Reshaping a minibinder for a cyclophilin-like domain

The surface this binder covers is made mostly of beta strands, with a few loops alongside, and it mixes aromatic rings with charged side chains. It belongs to a cyclophilin-like domain-containing protein from Bacillota.

The target sequence: MPQINIQIHDHDLLVEMIDNSSSKALIKRLKQSDIVLEMKEFANMEKFGVLDKKYPQNDEWVTTLCRDVILSEGYLLVIYYAPNTWNFTKIGKVINVSDGEFKRILGKGNVHARIHLVKE

The starting minibinder, 94 residues long: MDEKVKKLGEELLEVAKEMQKVEVGSEEYKELIQEVDAIYKRLDALESEDPLLQLLMSIALSLMDVAPDPKPDEVLQAQYEVKKAIRNINKKLN

In silico complex, binder last:
Amino acid sequence: MPQINIQIHDHDLLVEMIDNSSSKALIKRLKQSDIVLEMKEFANMEKFGVLDKKYPQNDEWVTTLCRDVILSEGYLLVIYYAPNTWNFTKIGKVINVSDGEFKRILGKGNVHARIHLVKE
Amino acid sequence: MDEKVKKLGEELLEVAKEMQKVEVGSEEYKELIQEVDAIYKRLDALESEDPLLQLLMSIALSLMDVAPDPKPDEVLQAQYEVKKAIRNINKKLN
């Protein structure tokens, strides 16, 4: 599976993608152009952004971990830094930073994110 | 569980349930945001070490962070936050 990069501020968050139809649809979309999201903070647990369309869902009963990348309700991209248990579609995990570095990069409040395919 | 924090959590849960029934951006929704603000101030005034306190305060702040004339994406964000609030509070109280 191709990897994606979520750029927040001047930091690159490299995402290892799970092989499912949700991830494949997102990757296909990213072959056309980057996705820019304004990601809102919820309750110091996650940041979430509204995607351009509804993507295929592969919901499973999961407990999120820090650095999990989630598709919620088909149209929300969610990045977690606290546990939460719900029917979510896991699409990937940020692999190039520690939990502490991840939380520092995300910071408090809302963030601007640019999502693109990792070339090669 | 701190009983004062639990009681305010129950109040916030009930307000969030009412928000789910009302159009985001309506006058009724704005009134419910004012109720959330009142609950937040009461939470902020407590001196408790119960971890539930910080969770409830964080949820309340997120629920109040809604534009007065929300765009379509902002409506979806608010609806998502209300669902998340109900779920997280209910899970902690039960």

The binder's fourth helix lies across target residues F42, F48, V50 and W86 and forms salt bridges with the target's K40, E46 and E73. Its third helix meets target F42, A43 and N44, and the loop between the two helices reaches target K40.

All structures and outcomes here are computed, with nothing measured in a lab. Each round makes one or two substitutions in the parent, the best binder so far, and they carry forward only if the variant ranks above it.

What does D65Y do in the binder's loop? Predicted affinity decreases sharply. The original aspartate rests against target K40 and hydrogen-bonds to it through the backbone. With tyrosine, the binder has no reliable placement on the target, perhaps because the loop cannot accommodate a large ring there.

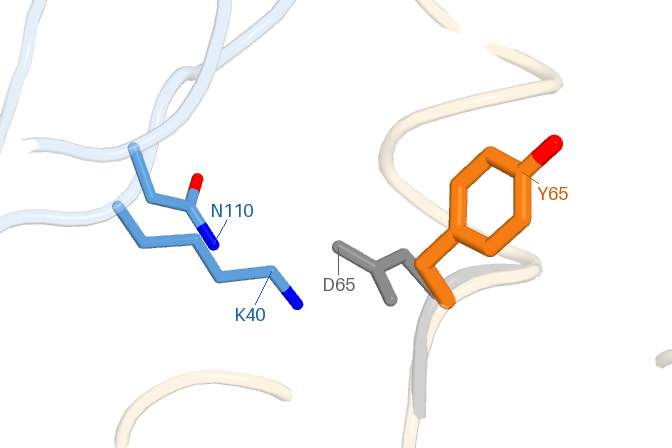
D65Y overlaid on the parent's pose, with the old side chain in gray, the new one in orange and target residues K40 and N110 in blue. Each close-up shows one of several predicted models, with close polar atoms joined by dashes; the text follows the consensus of the predictions, so the two can differ.

How does K84R fare on the fourth helix? Predicted binding is about the same. Like lysine, arginine lies against target F42, forms a salt bridge with target E46 and hydrogen-bonds to the target's Y80. It adds contact with target F88, while binder R87 loses a hydrogen bond to the backbone of target T85. The two positive side chains appear to do much the same job.

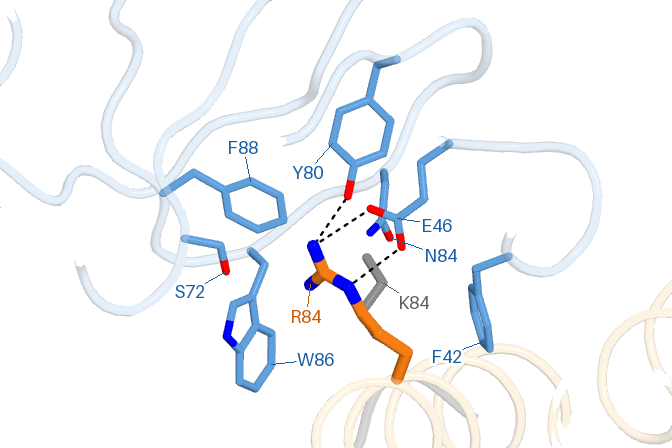
K84R among target residues including F42, E46, Y80 and F88.

What happens with Q77D, earlier in that helix? The calculation strongly disfavors it. Glutamine lies against target K40 and F48, and the variant yields no dependable complex. An acid near a lysine might look attractive, but aspartate is shorter and probably a poor cover for the neighboring aromatic ring.

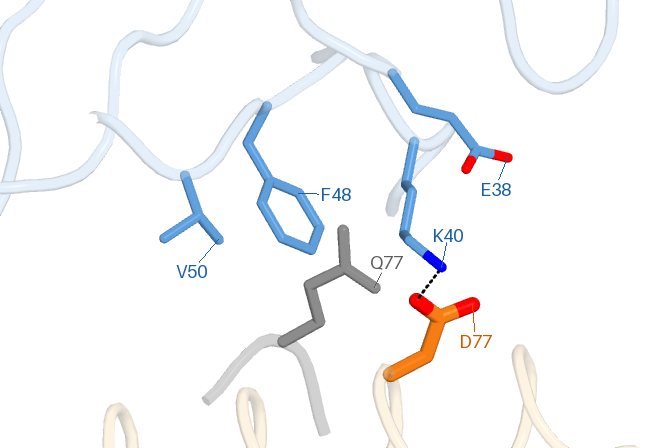
Q77D with target residues E38, K40, F48 and V50.

Does S58N matter on the third helix? Predicted affinity increases, and this variant becomes the parent. Serine touches target A43 and hydrogen-bonds to target N44, whereas asparagine keeps only the A43 contact. Binder R87 also loses its bond to the backbone of target T85, so the contacts do not explain the gain.

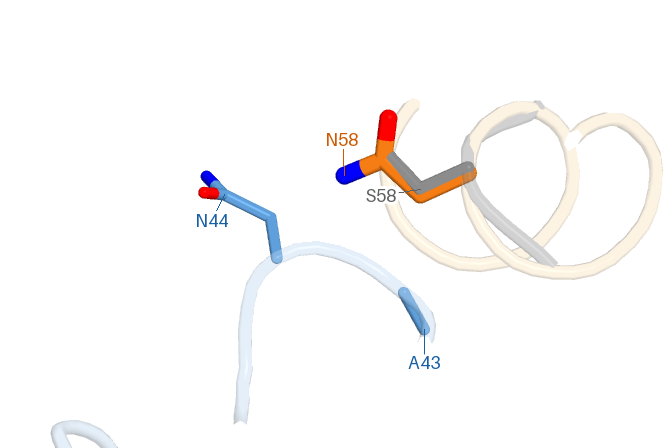
S58N beside target residues A43 and N44.

What is the effect of Y80N? Predicted binding is far weaker. The binder's tyrosine sits against target F48 and L76 and hydrogen-bonds to target E46. Asparagine can form hydrogen bonds too, but it lacks the ring's reach and broad nonpolar face, which may be why no convincing bound arrangement emerges.

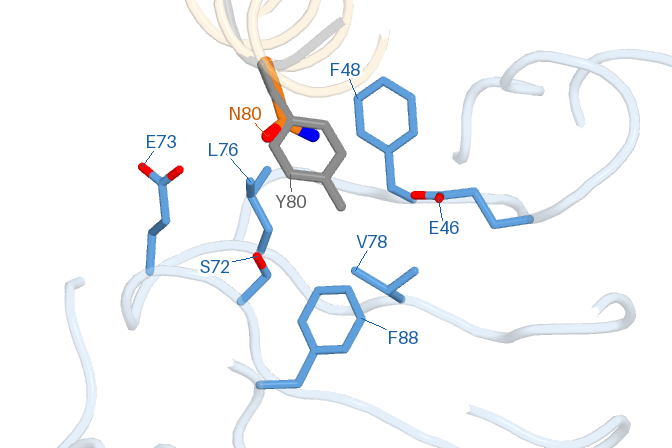
Y80N overlaid on the parent's pose, near target residues including E46, F48 and L76.

What comes of reversing a charge with R87E? Predicted affinity is essentially unchanged, so arginine stays. Both side chains lean on target W86, and in the variant binder K91 gains hydrogen bonds to target N84 and the backbone of target T85. The sign of the charge at this position seems to matter little.

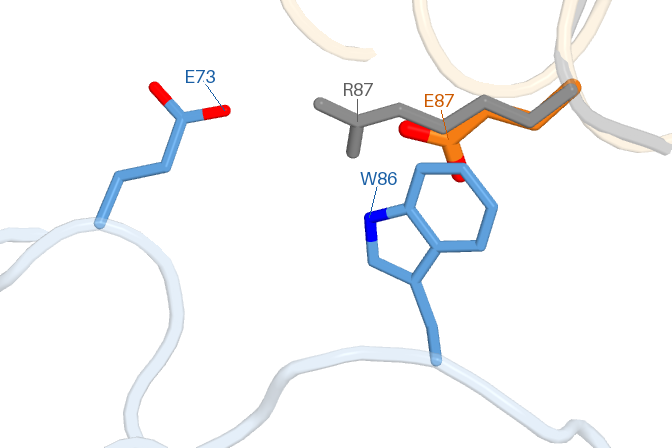
R87E with target residues E73 and W86.

How does the third helix take I59K? The substitution is heavily disfavored by the calculation. Isoleucine only grazes target F42 and A43, yet the lysine variant cannot be placed with confidence. Such light contacts hardly account for the result, though a charge may be costly beside the target's phenylalanine or may disturb the binder's own packing.

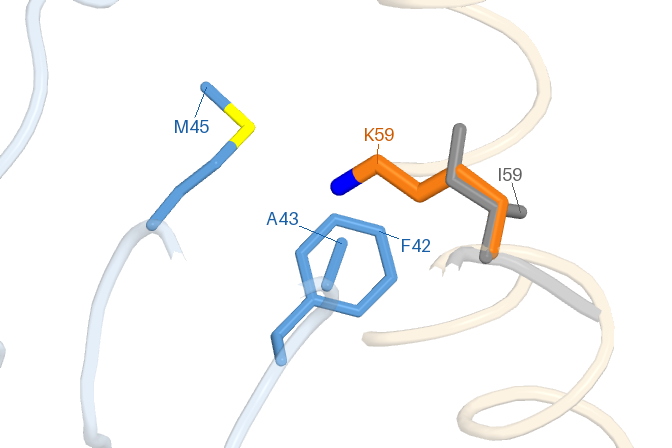
I59K superimposed on the parent's pose, with target F42, A43 and M45.

What about L55E+D65S together? Predicted affinity falls steeply, and the binding geometry becomes uncertain. In the parent, binder L55 brushes target M45 and binder D65 sits against target K40. Putting a charge in place of a helix leucine could be responsible, as could removing the loop's acid, and this round cannot separate the two.

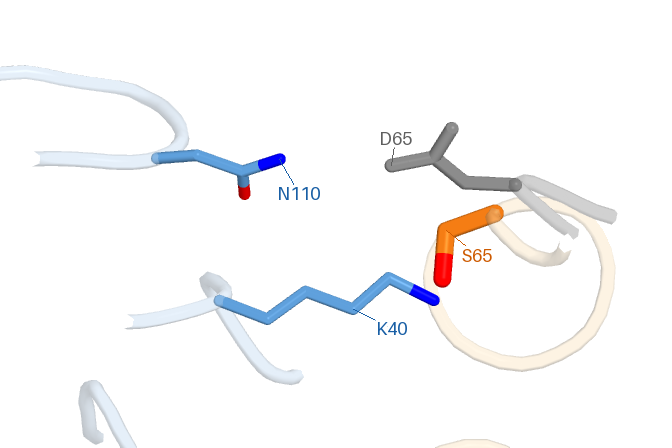
D65S overlaid on the parent's pose, with target K40 and N110.

Where does N58I lead? It leads to much weaker predicted binding, with no trustworthy model of the complex. Asparagine's contact with target A43 might suggest room for a nonpolar residue. But target N44 is also close, and isoleucine, branched near the backbone and without a polar group, may suit this loop in neither shape nor chemistry.

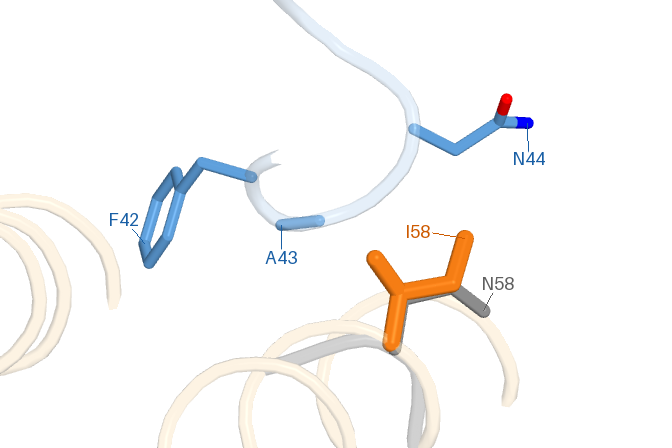
N58I set on the parent's pose, beside target F42, A43 and N44.

What if the binder takes L76Y+Y80V? The calculation disfavors the pair by a wide margin and settles on no clear pose. Binder L76 normally covers target V50 and Y75, while binder Y80 meets target F48, L76 and E46. The pair effectively moves a tyrosine one helical turn, possibly crowding one site and underfilling the other, although neither substitution is tested alone.

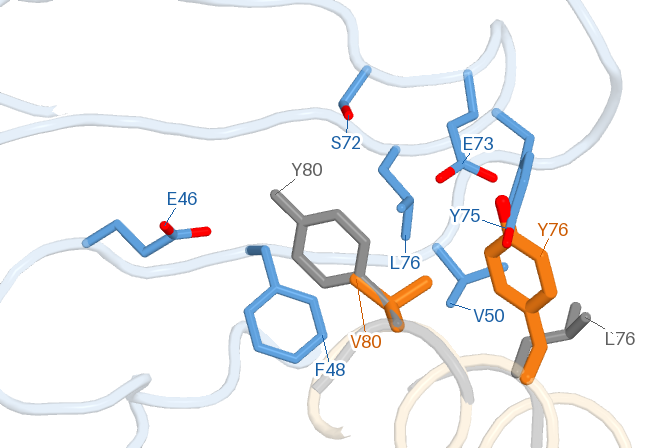
L76Y+Y80V overlaid on the parent's pose, among target residues including E46, F48, V50, Y75 and L76.

How does S62M compare with the parent? Predicted affinity is far lower. The small serine fits against target F42 and hydrogen-bonds to the backbone of target A43. Methionine has no hydroxyl and needs much more room, a plausible reason why the variant lacks a well-defined place on the target.

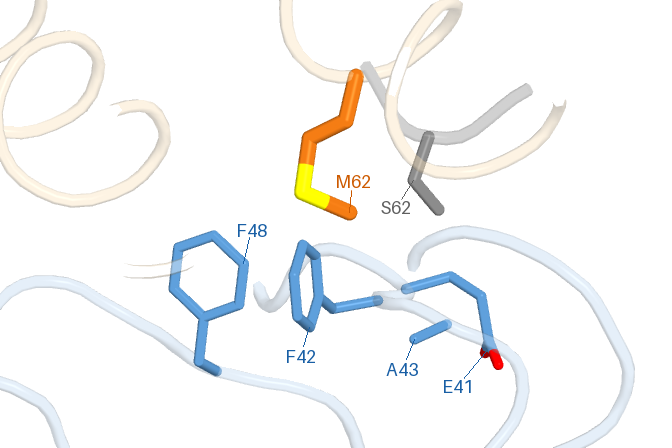
S62M with target residues E41, F42, A43 and F48.

What does I59E+N88I bring? Predicted binding weakens greatly, leaving no reliable complex to inspect. In the parent, binder I59 skims target F42 and A43, and binder N88 skims target F42, M45 and N84. The result is consistent with position 59 resisting charge, as I59K suggests, but N88I may contribute too.

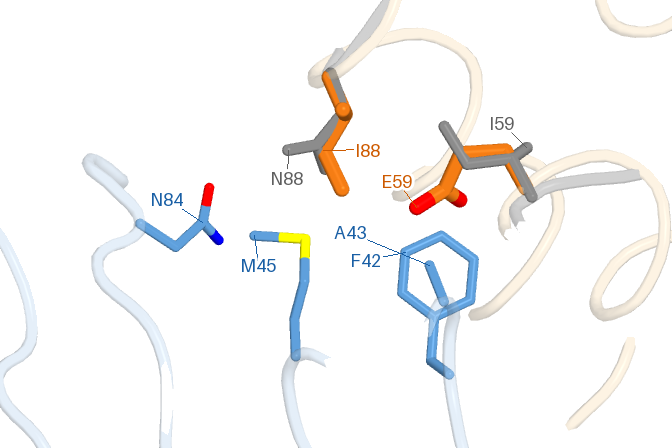
I59E+N88I superimposed on the parent's pose, with target F42, A43, M45 and N84.

And how does N58E do? It is strongly disfavored by the calculation, which can no longer position the binder with confidence. Glutamate is polar, but it is charged and reaches farther than the asparagine that fits against target A43. Polarity alone is evidently not enough here, and either length or charge could be the obstacle.

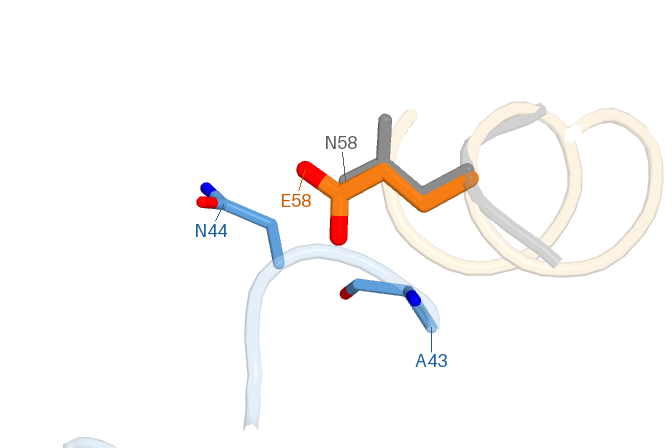
N58E overlaid on the parent's pose, next to target A43 and N44.

What follows from E81D+K84S? There is a large decrease in predicted affinity, and the pose is unresolved. In the parent, binder E81 pairs with target K40 and lies against target F42 and F48, while binder K84 pairs with target E46 and also covers F42. Shortening both may leave the aromatic patch poorly covered, but the share of each substitution is unknown.

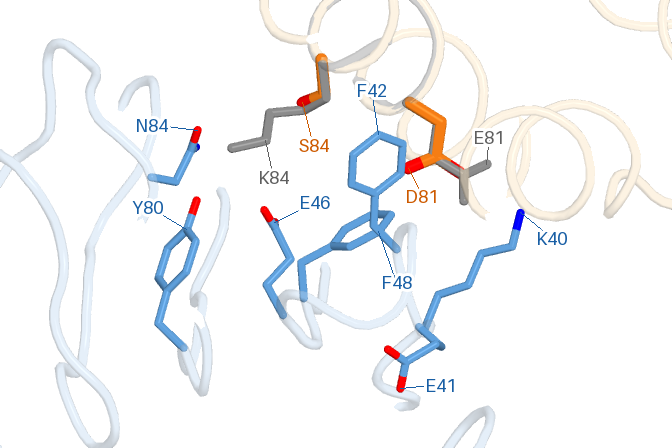
E81D+K84S set on the parent's pose, among target residues including K40, F42, E46 and F48.

How does E81S+R87N turn out? Predicted binding is much stronger, and both substitutions join S58N in the parent. Serine gives up glutamate's salt bridge with target K40 and only lightly touches target K40, F42 and F48. Asparagine keeps the contact that arginine makes with target W86.

Other contacts shift as well. Binder D65 trades its packing against target K40 for a salt bridge with it and gains a hydrogen bond to target N110. Binder Q77 gains one to the backbone of target F48, while binder Y80 loses its bond to target E46. One reading is that a small, neutral residue at 81 frees the target's lysine to pair with the binder's loop, but the credit belongs to the two substitutions together.

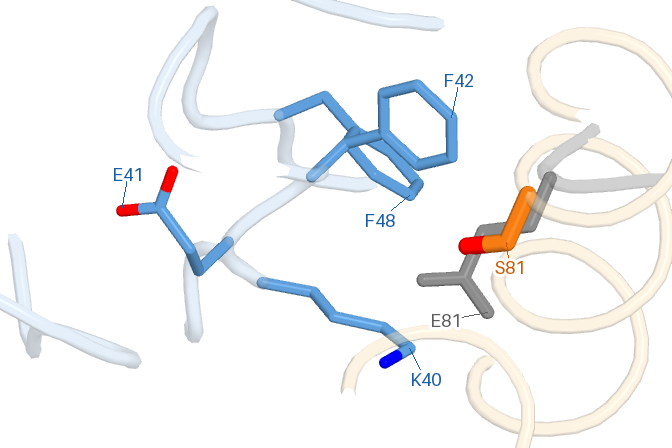
E81S with target residues K40, E41, F42 and F48.

What does S62I+K84F do to this parent? Predicted affinity drops a long way, with no credible bound arrangement. The pair removes the serine that fits against target F42 and A43 and the lysine that pairs with target E46. Crowding at position 62 would agree with S62M, though a rigid ring at 84 could also be at fault.

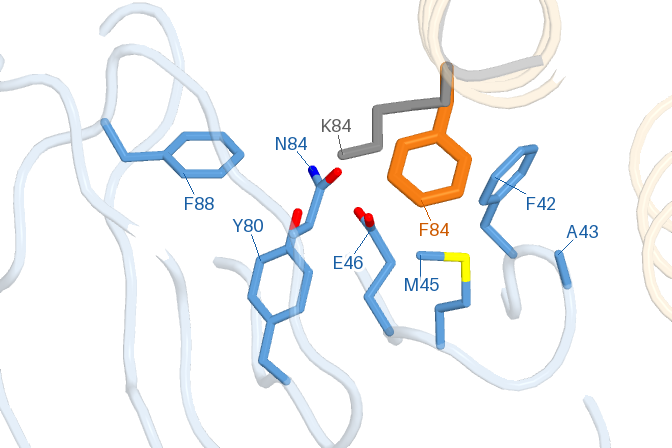
K84F overlaid on the parent's pose, near target residues including F42, E46, Y80 and F88.

What about K84M on its own? The calculation favors it, and it is carried forward. Methionine gives up the salt bridge with target E46 and the hydrogen bond to the target's Y80, but keeps contact with target F42 and adds target W86. Binder K83 now rests against that tryptophan too. A flexible nonpolar chain seems to suit these aromatic surroundings better than lysine or arginine, enough to outweigh the lost polar contacts.

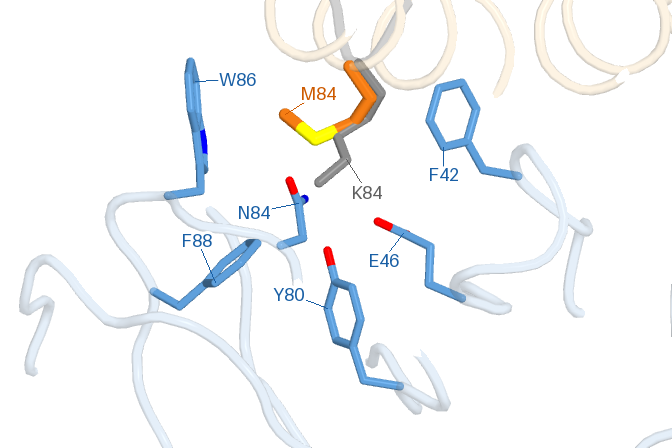
K84M among target residues including F42, E46, Y80 and W86.

How does N58D fare? Predicted binding holds about level, so the parent keeps asparagine. Aspartate retains the contact with target A43 and hydrogen-bonds to target N44. Elsewhere, binder N87 bonds to the backbone of target T85 and binder K91 touches that threonine, without any clear benefit. Since a negative charge is tolerated in this parent, length becomes the likelier explanation for N58E.

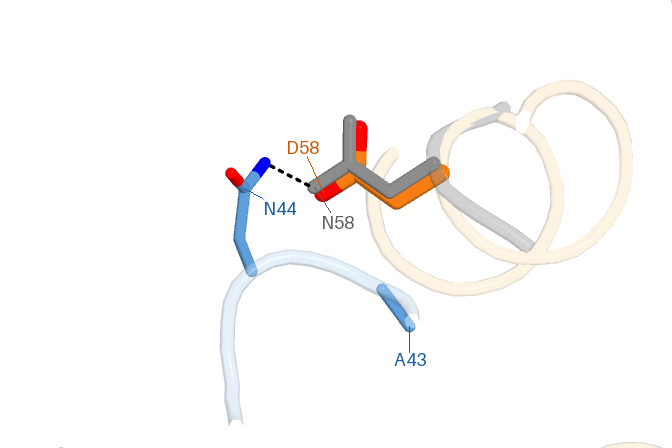
N58D beside target residues A43 and N44.

What is the result of A85V? Predicted affinity decreases markedly, and the variant has no dependable fit to the target. Alanine's methyl group sits directly against target F42. Valine's extra bulk may hold the helix away from that ring, and its branched shape is also less suited to a helix.

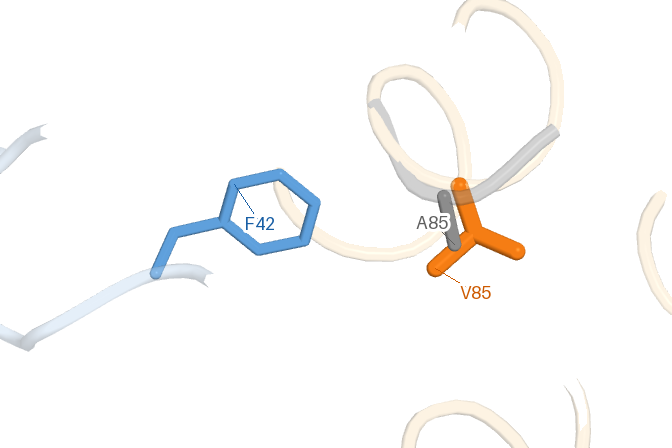
A85V next to target residue F42.

The best design in the series carries S58N+E81S+K84M+R87N. Its predicted binding is far stronger than that of the starting design, and its interface is modelled with confidence.

Its sequence: MDEKVKKLGEELLEVAKEMQKVEVGSEEYKELIQEVDAIYKRLDALESEDPLLQLLMNIALSLMDVAPDPKPDEVLQAQYSVKMAINNINKKLN

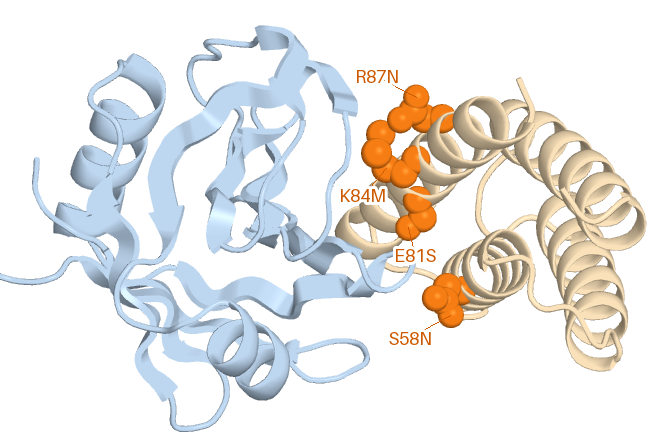
The whole final complex, with the target in pale blue, the binder in pale orange and the side chains that differ from the start as orange spheres.

For this target, the predictions favor a fourth helix that covers the aromatic surface with well-fitted side chains. Binder Q77 and Y80 both lie on target F48, and shortening them, to aspartate and asparagine respectively, is strongly disfavored. Binder L76 extends the coverage to target V50 and Y75. At binder position 84, methionine against target F42 and W86 is preferred to a salt-bridging lysine, while position 87 appears tolerant of several polar or charged residues.

Elsewhere around target F42 and A43, the predictions favor compact binder residues: serine at 62, alanine at 85 and a short polar side chain, asparagine or aspartate, at 58. Near target K40, they favor keeping the binder's D65, along with serine at 81, which is tested only together with asparagine at 87. The changes to avoid in the binder, by the same calculations, are extra bulk at 62 or 85, a large ring at 65, a long or branched nonpolar replacement at 58 (glutamate and isoleucine, respectively), and a charge in place of the isoleucine at 59.